# Learning a target surface one mutation at a time

The target is a heavy-metal-associated domain-containing protein from Saliphagus.

Target sequence: MNEYTVRVDGMECQGCERVIRSRLTDLPGVTDVVPDADTGEVRVYGDPTRDRIRETIVDAGYDPST

Starting nanobody, numbered sequentially along the chain: EVQLQASGGGFVQPGGSLRLSCAASGASIKFGQMGWFRQAPGKEREFVSAITLGRIERHYYADSVKGRFTISRDNSKNTVYLQMNSLRAEDTATYYCAWFHGGGGSGDYAYWGQGTQVTVSS

The two are predicted to dock like this:
Amino acid sequence: MNEYTVRVDGMECQGCERVIRSRLTDLPGVTDVVPDADTGEVRVYGDPTRDRIRETIVDAGYDPST
Amino acid sequence: EVQLQASGGGFVQPGGSLRLSCAASGASIKFGQMGWFRQAPGKEREFVSAITLGRIERHYYADSVKGRFTISRDNSKNTVYLQMNSLRAEDTATYYCAWFHGGGGSGDYAYWGQGTQVTVSS
Repeated sequence: MNEYTVRVDGMECQGCERVIRSRLTDLPGVTDVVPDADTGEVRVYGDPTRDRIRETIVDAGYDPST
Repeated sequence: EVQLQASGGGFVQPGGSLRLSCAASGASIKFGQMGWFRQAPGKEREFVSAITLGRIERHYYADSVKGRFTISRDNSKNTVYLQMNSLRAEDTATYYCAWFHGGGGSGDYAYWGQGTQVTVSS
């Protein structure tokens, strides 16, 4: 069980949080997603790789910076 | 208020080309996705194509249009385009654009434009 924190440029509203949470929750192996538009960070729990998380954010149209 | 204006539809013979535009006003479209959808009479709305709006640009196409349609964007004009080549009768539909950013009205996660009609007929 892993915890991964990613900073996401453009996640600046509750609606943006919901889009990103929904896309990451759909990844196989993800057990929880905790976005925070105030900090621009998303915490992801489970077994996905860092690269898979980042690609999912890019596919949603946002920019992972970490 | 965000508004999307879809345009560029028309009548064309099979094998012809059209270019659709989706122009946004009321906000810069800098994040999320812009998508094209179509609906023919008596059929459900279906996905056609999408493009990501952040710094990394990704393109997505339904299998039925892959190789014939090309999506692109011009951020300086706040506009997304769909170049439609090698058109077929089955491409006849009303085409809609939508911006998926999480701020849509009526609880939707998207802003939707009015449709533009594409008719492919000999």

Every structure and outcome below is computed, not measured: each reported effect rests on how a structure prediction model rates the interface.

## Leucine in place of Gln33, tyrosine in place of His101

With leucine in place of Gln33 in CDR1 and tyrosine in place of His101 in CDR3, the design scores below the starting nanobody. Originally, the Gln33 side chain hydrogen-bonds to the backbone of target Asp59, and His101 lies against target Cys16 and Tyr62. The model cannot place the new pair reliably, so the contacts do not say which mutation is responsible. The start remains the incumbent.

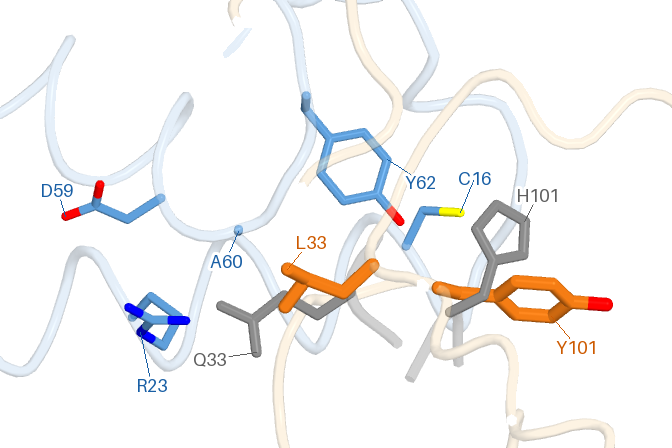
Leucine in place of Gln33 and tyrosine in place of His101, with old side chains in gray, new ones in orange and target Cys16, Arg23, Asp59, Ala60 and Tyr62 in blue. Here and below, any dashes link polar atoms that lie close in one sampled model; only those that persist from model to model count as bonds in the text.

## Glycine in place of Phe100, tyrosine in place of His101

Glycine in place of Phe100 and tyrosine in place of His101, both in CDR3, are together predicted to be hugely advantageous. Neither Phe100 nor Gly100 touches the target steadily. Tyr101, however, covers target Cys13, Gly15, Cys16 and Val19, and its backbone hydrogen-bonds to target Tyr62. The backbone of Gly102 also gains a hydrogen bond to target Arg23, while Arg55 loses its salt bridge with target Asp9. Tyrosine's larger aromatic ring probably helps, but the previous design had it too, so it is not sufficient alone. Both mutations are carried forward in the new incumbent.

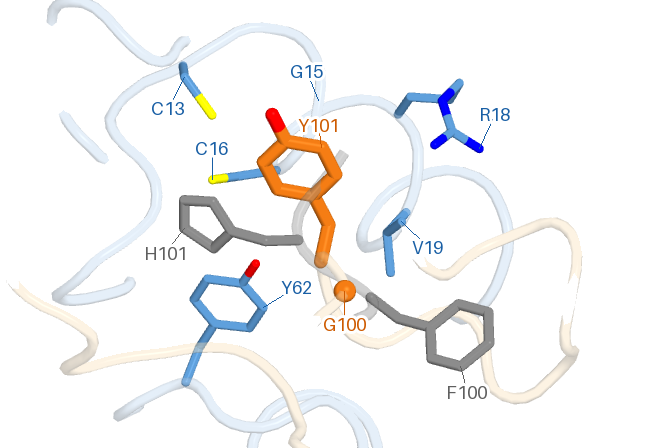
Glycine in place of Phe100 and tyrosine in place of His101, with target Cys13, Gly15, Cys16, Arg18, Val19 and Tyr62.

## Serine in place of Arg55, histidine in place of Tyr101

Serine in place of Arg55 in CDR2, with histidine in place of Tyr101, is predicted to be severely damaging. In the incumbent, the backbone of Arg55 hydrogen-bonds to target Asp63, and Tyr101 covers the patch around target Cys16. Neither replacement is placed with confidence. Histidine's smaller ring may fill that patch less well, though the serine could matter as much. The incumbent stays.

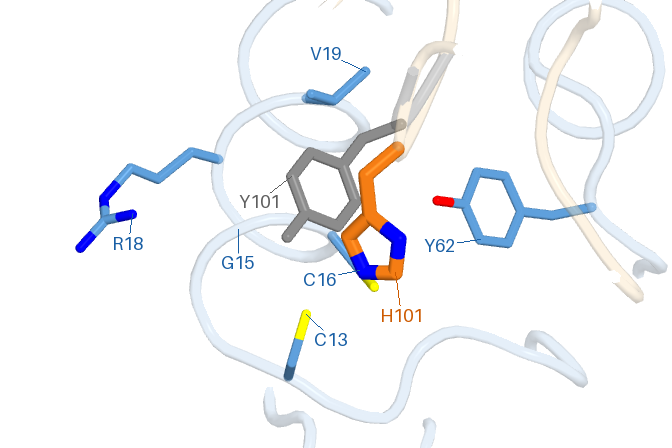
Histidine in place of Tyr101, with target Cys13, Gly15, Cys16, Arg18, Val19 and Tyr62.

## Threonine in place of Tyr101, serine in place of Gly103

Threonine in place of Tyr101 and serine in place of Gly103, a CDR3 neighbor, leave the design far below the incumbent in silico. Tyr101 supplies broad packing, whereas Gly103 only grazes target Val19 and Arg23. The predicted pose becomes unreliable at both positions. Threonine has no aromatic ring, a likely handicap here. The incumbent is unchanged.

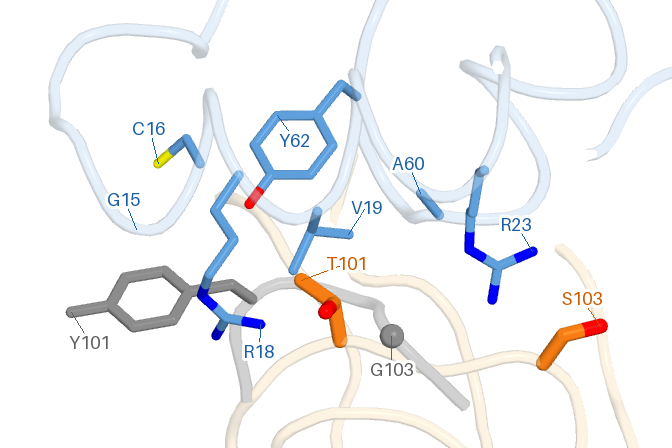
Threonine in place of Tyr101 and serine in place of Gly103, laid onto the earlier design's pose, with target Gly15, Cys16, Arg18, Val19, Arg23, Ala60 and Tyr62.

## Tyrosine in place of Phe31, lysine in place of Arg58, glutamate in place of Gly102

Tyrosine in place of Phe31 (CDR1), lysine in place of Arg58 (CDR2) and glutamate in place of Gly102 (CDR3) make a design that scores far below the incumbent. Phe31 rests on target Asp9, Gly10 and Tyr62. Arg58 forms salt bridges with target Glu55 and Asp59 and packs against target Val58, while the backbone of Gly102 bonds to target Arg23. None of these contacts can be confirmed after the change. Lysine keeps arginine's positive charge, so lost charge at 58 is not the answer, and the culprit stays unidentified. The incumbent holds.

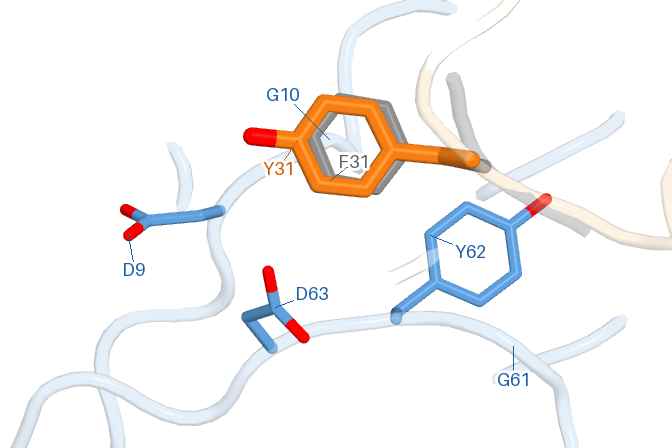
Tyrosine in place of Phe31, with target Asp9, Gly10, Gly61, Tyr62 and Asp63.

## Glutamate in place of Gly103, tryptophan in place of Asp108

Glutamate in place of Gly103 and tryptophan in place of Asp108, both in CDR3, underperform the incumbent by a large margin in silico. Glu103 makes only light contact with target Arg23. Asp108 had a salt bridge with target Arg18; Trp108 instead lies against target Arg18 and Val19. Giving up that charge pairing plausibly costs more than the new packing returns. Neither mutation is kept.

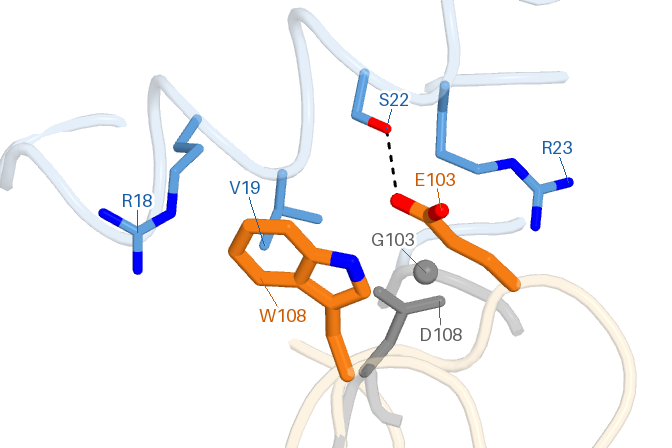
Glutamate in place of Gly103 and tryptophan in place of Asp108, with the old binder laid onto the new pose and target Arg18, Val19, Ser22 and Arg23.

## Glutamine in place of Arg58, glutamate in place of Asp108

Glutamine in place of Arg58 and glutamate in place of Asp108 are together predicted to be strongly damaging. Gln58 still packs against target Val58 but loses the salt bridges with target Glu55 and Asp59. Glu108 loses the one with target Arg18 and merely brushes target Val19. Glutamine is neutral, so it cannot pair with those acidic residues, a probable part of the loss. The incumbent stands.

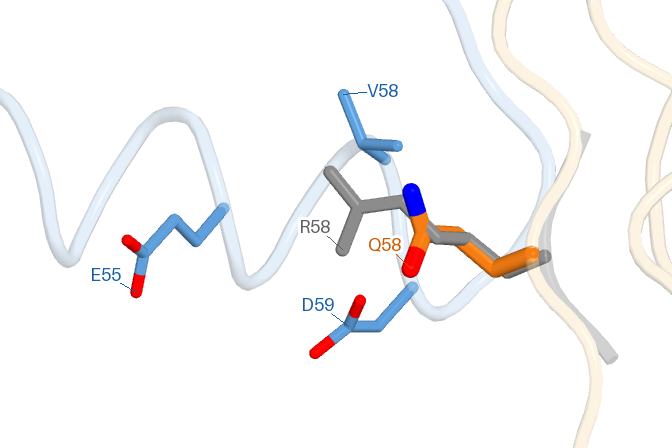
Glutamine in place of Arg58, with target Glu55, Val58 and Asp59.

## Tyrosine in place of Gly54, glutamate in place of Gly103, alanine in place of Asp108

Tyrosine in place of Gly54 in CDR2, glutamate in place of Gly103 and alanine in place of Asp108 give a design far below the incumbent in silico. Gly54 pairs backbone to backbone with target Gly61, and Asp108 bridges to target Arg18. No replacement has a dependable position. Tyrosine's bulk may crowd a spot where the two backbones run close, but three mutations are mixed here. The incumbent continues.

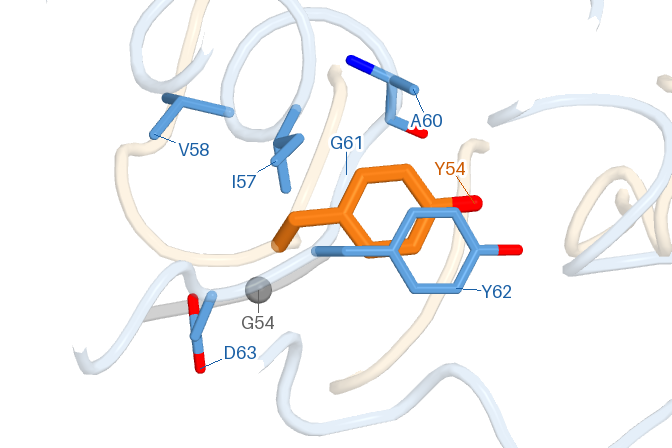
Tyrosine in place of Gly54, laid onto the earlier design's pose, with target Ile57, Val58, Ala60, Gly61, Tyr62 and Asp63.

## Tyrosine in place of Phe31, histidine in place of Arg55

Tyrosine in place of Phe31 and histidine in place of Arg55 send the predicted score far below the incumbent's. Yet Tyr31 still packs on target Asp9, Gly10 and Tyr62. His55 keeps its backbone hydrogen bond to target Asp63 and adds a side-chain hydrogen bond and packing there. The contacts therefore do not explain the drop. Both mutations are dropped.

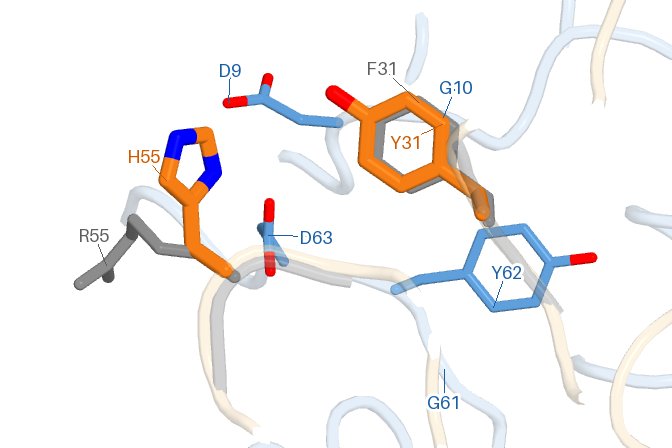
Tyrosine in place of Phe31 and histidine in place of Arg55, with target Asp9, Gly10, Gly61, Tyr62 and Asp63.

## Isoleucine in place of Gly54, histidine in place of Tyr101

Isoleucine in place of Gly54 and histidine in place of Tyr101 are predicted to be badly damaging as a pair. At stake are the backbone pairing of Gly54 with target Gly61 and the broad packing of Tyr101, and neither survives in a trustworthy pose. Isoleucine is much bulkier than glycine, which may interfere with the close backbone approach. The incumbent remains.

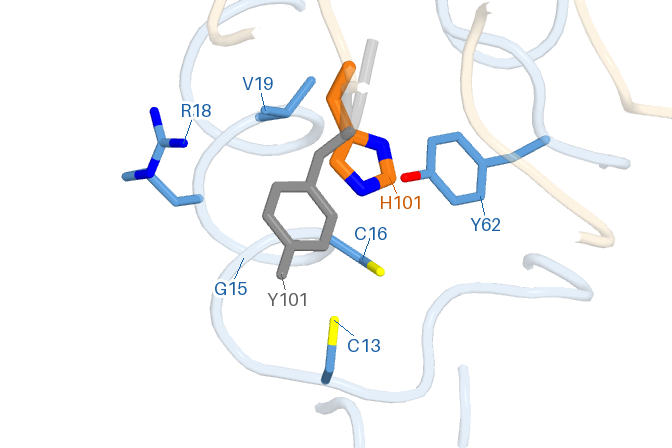
Histidine in place of Tyr101, laid onto the earlier design's pose, with target Cys13, Gly15, Cys16, Arg18, Val19 and Tyr62.

## Aspartate in place of Gly32, lysine in place of Gly103

Aspartate in place of Gly32 in CDR1 and lysine in place of Gly103 produce a design that scores far below the incumbent. Gly32, like Gly54, pairs through its backbone with target Gly61; Gly103 touches target Val19 and Arg23 only lightly. The altered residues have no reliable placement. Aspartate adds bulk and charge where glycine had no side chain, a possible source of trouble. Neither change is adopted.

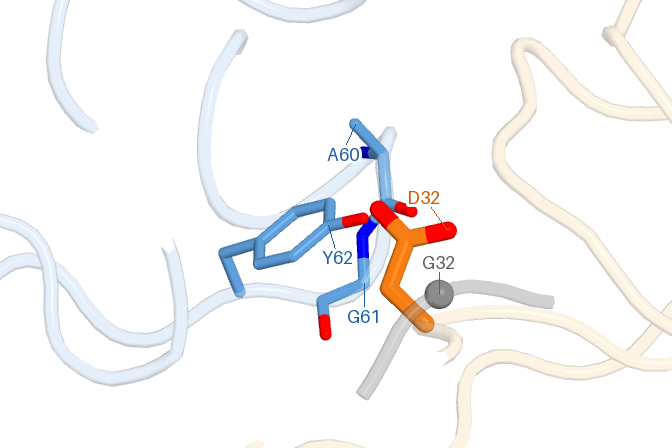
Aspartate in place of Gly32, laid onto the earlier design's pose, with target Ala60, Gly61 and Tyr62.

## Phenylalanine in place of Leu53, asparagine in place of Gly102, leucine in place of Asp108

Phenylalanine in place of Leu53 (CDR2), asparagine in place of Gly102 and leucine in place of Asp108 underperform the incumbent heavily in silico. Leu53 has only a glancing contact with target Gly61. Gly102 offers a backbone hydrogen bond to target Arg23, and Asp108 a salt bridge to target Arg18. The new interface cannot be modelled with confidence. Uncharged leucine cannot replace that salt bridge, though the other two changes may contribute. The incumbent is retained.

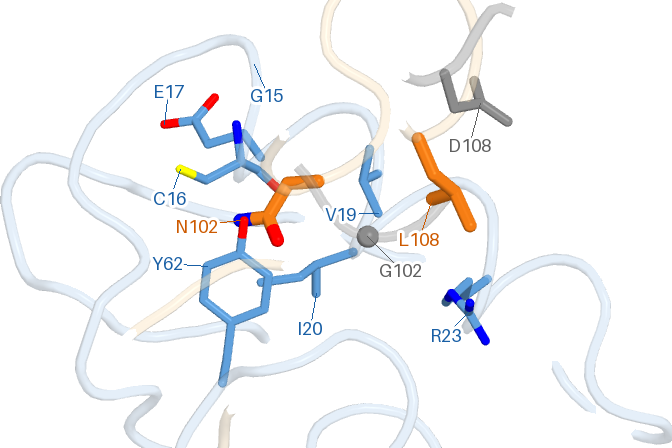
Asparagine in place of Gly102 and leucine in place of Asp108, laid onto the earlier design's pose, with target Gly15, Cys16, Glu17, Val19, Ile20, Arg23 and Tyr62.

## Leucine in place of Gln33, glutamate in place of Gly103, proline in place of Gly104

Leucine in place of Gln33, with glutamate in place of Gly103 and proline in place of Gly104 in CDR3, is predicted to be advantageous: the design scores plainly above the incumbent. Leu33 trades the hydrogen bond to target Asp59 for packing on target Ala60. Glu103 now lies against target Arg23, and Pro104 lightly touches target Arg23 and Asp59. Phe31 shifts from target Tyr62 toward Asp63, and Thr52 loses its packing on target Asp59 and Gly61. Glutamate's negative charge suits a neighboring arginine, but the gain belongs to the trio. All three mutations join Gly100 and Tyr101 in the new incumbent.

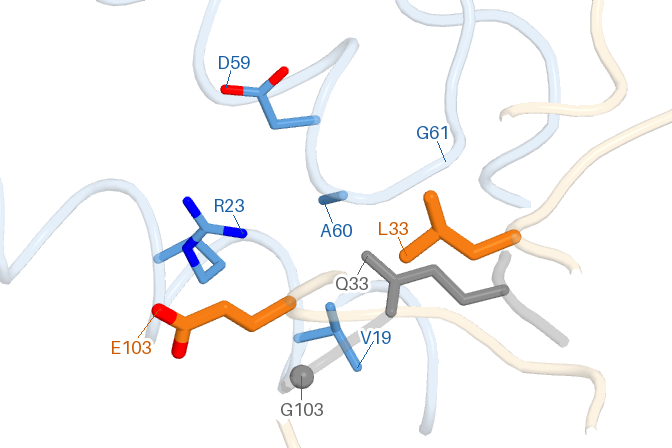
Leucine in place of Gln33 and glutamate in place of Gly103, with target Val19, Arg23, Asp59, Ala60 and Gly61.

## Leucine in place of Phe31, threonine in place of Pro104

Leucine in place of Phe31 and threonine in place of Pro104 are predicted to be very damaging together. Phe31 packs on target Asp9, Gly10 and Asp63; Leu31 keeps only Gly10. Thr104 loses even the light contacts of Pro104. Leucine's smaller, non-aromatic side chain probably covers less of this surface. The incumbent stays in place.

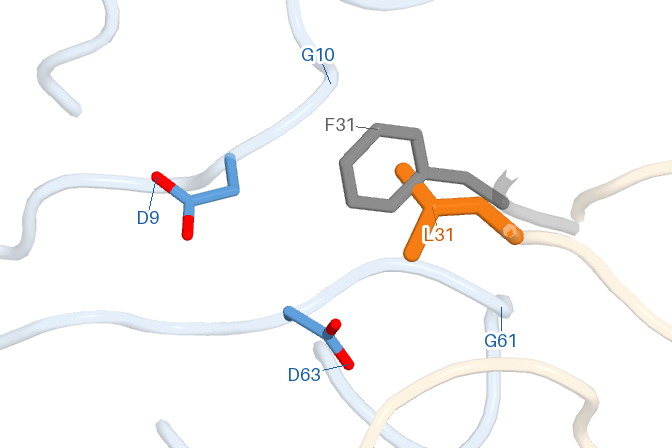
Leucine in place of Phe31, with target Asp9, Gly10, Gly61 and Asp63.

## Aspartate in place of Tyr101, serine in place of Pro104

Aspartate in place of Tyr101 and serine in place of Pro104 put the design far below the incumbent in silico. Tyr101 now packs on target Gly61 and Tyr62, while Pro104 touches target Arg23 and Asp59 lightly. With the replacements, the model loses a dependable pose. Aspartate is small and charged, a poor substitute for an aromatic ring beside target Tyr62. The mutations are discarded.

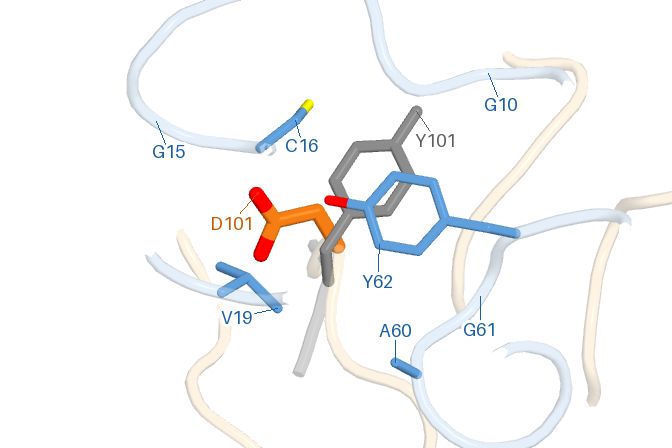
Aspartate in place of Tyr101, laid onto the earlier design's pose, with target Gly10, Gly15, Cys16, Val19, Ala60, Gly61 and Tyr62.

## Tyrosine in place of Phe31, histidine in place of Tyr101, glycine in place of Glu103

Tyrosine in place of Phe31, histidine in place of Tyr101 and glycine in place of Glu103 make a design that scores below the incumbent, though not drastically. Tyr31 preserves the packing on target Asp9, Gly10 and Asp63. His101 retains target Tyr62 but not Gly61, and Gly103 gives up target Arg23 for faint contact with Asp59 and Ala60. Having no side chain, glycine cannot cover that arginine as glutamate does, a plausible share of the loss. The incumbent persists.

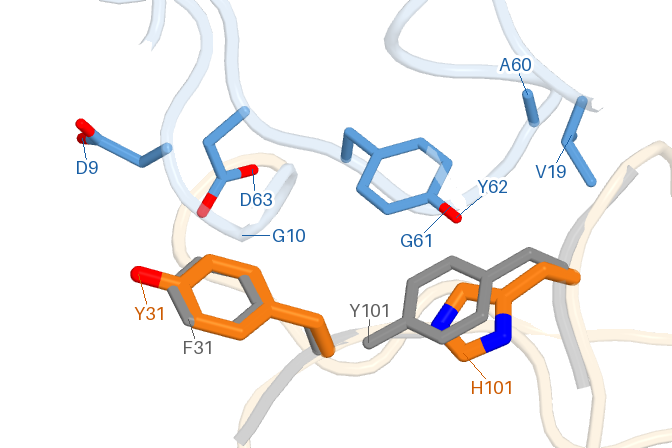
Tyrosine in place of Phe31 and histidine in place of Tyr101, with target Asp9, Gly10, Val19, Ala60, Gly61, Tyr62 and Asp63.

## Tyrosine in place of Phe31, serine in place of Gly54, valine in place of Gly102

Tyrosine in place of Phe31, serine in place of Gly54 and valine in place of Gly102 are predicted to be highly damaging in combination. Gly54 now only skims target Asp63, but the backbone of Gly102 hydrogen-bonds to target Arg23 and to the backbone of target Ala60. The model gives no secure position for any of the three replacements. Valine's added bulk may disturb the backbone bonds at 102, though this design cannot isolate it. The incumbent is kept.

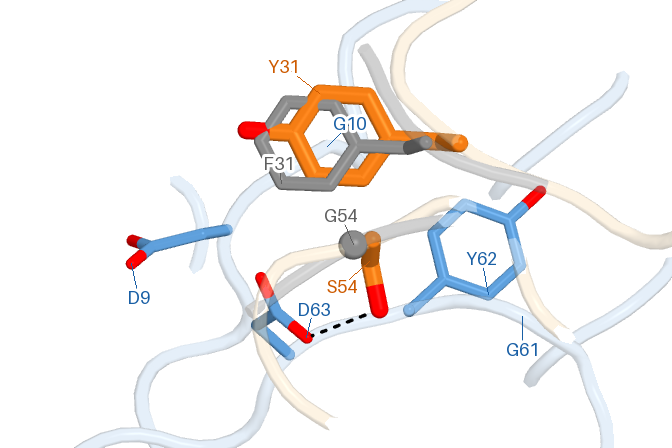
Tyrosine in place of Phe31 and serine in place of Gly54, with target Asp9, Gly10, Gly61, Tyr62 and Asp63.

## Threonine in place of Phe31, threonine in place of Ile56, arginine in place of Tyr101

Threonine in place of both Phe31 and Ile56 (CDR2), plus arginine in place of Tyr101, underperforms the incumbent in silico, by a moderate margin. Thr31 barely reaches target Gly10, Gly61 and Asp63. Thr56 keeps target Val58 but loses Pro64. Arg101 still packs on target Tyr62, and its side chain hydrogen-bonds to the backbone of target Gly61. Threonine is smaller and more polar than either residue it replaces, which likely weakens the packing. None of the changes is carried forward.

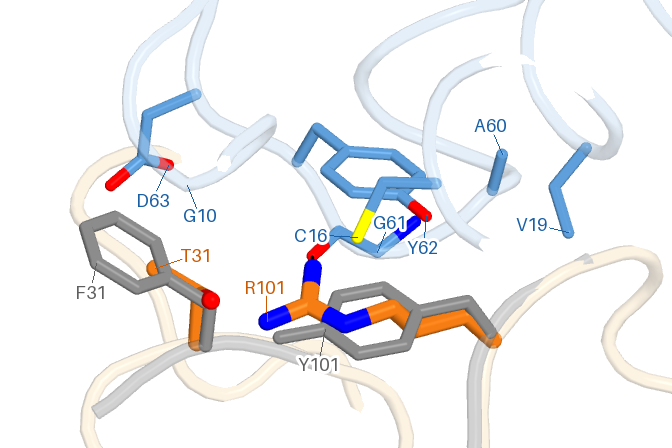
Arginine in place of Tyr101 and threonine in place of Phe31, with target Gly10, Cys16, Val19, Ala60, Gly61, Tyr62 and Asp63.

## Threonine in place of Phe31, phenylalanine in place of Leu33

Threonine in place of Phe31 and phenylalanine in place of Leu33 score far below the incumbent. Thr31 keeps its packing on target Asp63 but loses Asp9 and Gly10. Phe33 actually touches more than Leu33 did, reaching target Asp59 and Gly61 as well as Ala60. The smaller side chain at 31 may cost more than the larger one at 33 brings. The incumbent survives unchanged.

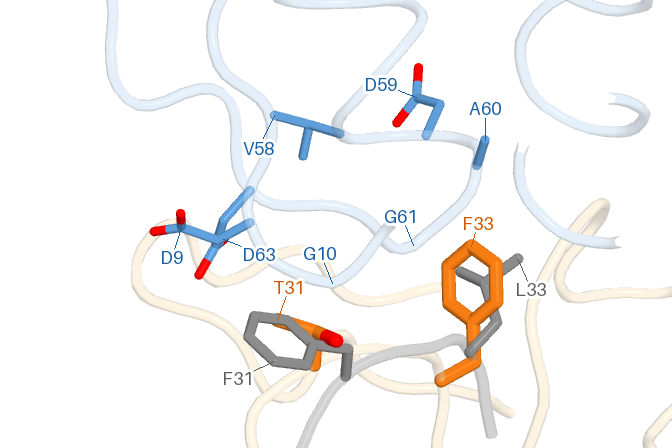
Threonine in place of Phe31 and phenylalanine in place of Leu33, with target Asp9, Gly10, Val58, Asp59, Ala60, Gly61 and Asp63.

## The final design

The best design combines leucine in place of Gln33, glycine in place of Phe100, tyrosine in place of His101, glutamate in place of Gly103 and proline in place of Gly104. It scores far above the starting nanobody, and its predicted interface is confident. Whether it binds in reality is unknown.

Final sequence: EVQLQASGGGFVQPGGSLRLSCAASGASIKFGLMGWFRQAPGKEREFVSAITLGRIERHYYADSVKGRFTISRDNSKNTVYLQMNSLRAEDTATYYCAWGYGEPGSGDYAYWGQGTQVTVSS

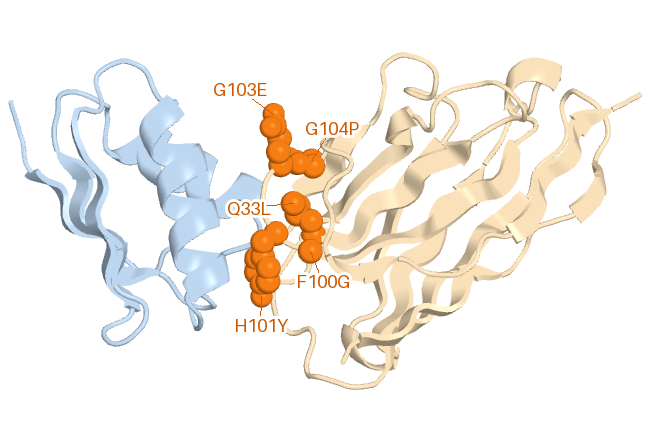
The whole final complex, with the target in pale blue, the binder in pale orange and the side chains that differ from the start as orange spheres.

## What this target wants from a binder

The predictions favor aromatic side chains at two binder positions. Phe31 packs on target Asp9, Gly10 and Asp63, and designs with tyrosine, leucine or threonine there all score lower. Tyr101 packs on target Gly61 and Tyr62, and histidine, threonine, aspartate and arginine all fare worse in its place. Each of these replacements came with other mutations, so the preference is consistent but not isolated. Tyrosine at 31 can even keep the same contacts.

Between them, a modest greasy residue is favored at 33, where leucine meets target Ala60, and Ile56 suits target Val58 and Pro64. Leucine at 33 succeeds only in the later combination, so its value seems to depend on context.

Charge matters at the edges. Arg58 pairs with target Asp59, and neither lysine nor glutamine replaces it successfully in the combinations tried. Arg55 is best left alone, although its listed bonds in the final design come from its backbone. Glu103 suits target Arg23, but only in the final combination; it appears in two losing designs alongside changes at Asp108. Every replacement of Asp108 also loses, though its salt bridge is not among the final design's listed contacts.

Finally, the predictions favor keeping glycine at 32, 54 and 102, where backbone contacts with the target recur and every side chain tried accompanies a large loss. What to avoid, then, is bulk at those glycines, small or polar replacements for Phe31 and Tyr101, and the assumption that more contacts mean a better design: histidine at 55 and phenylalanine at 33 both add contacts in designs that score far lower.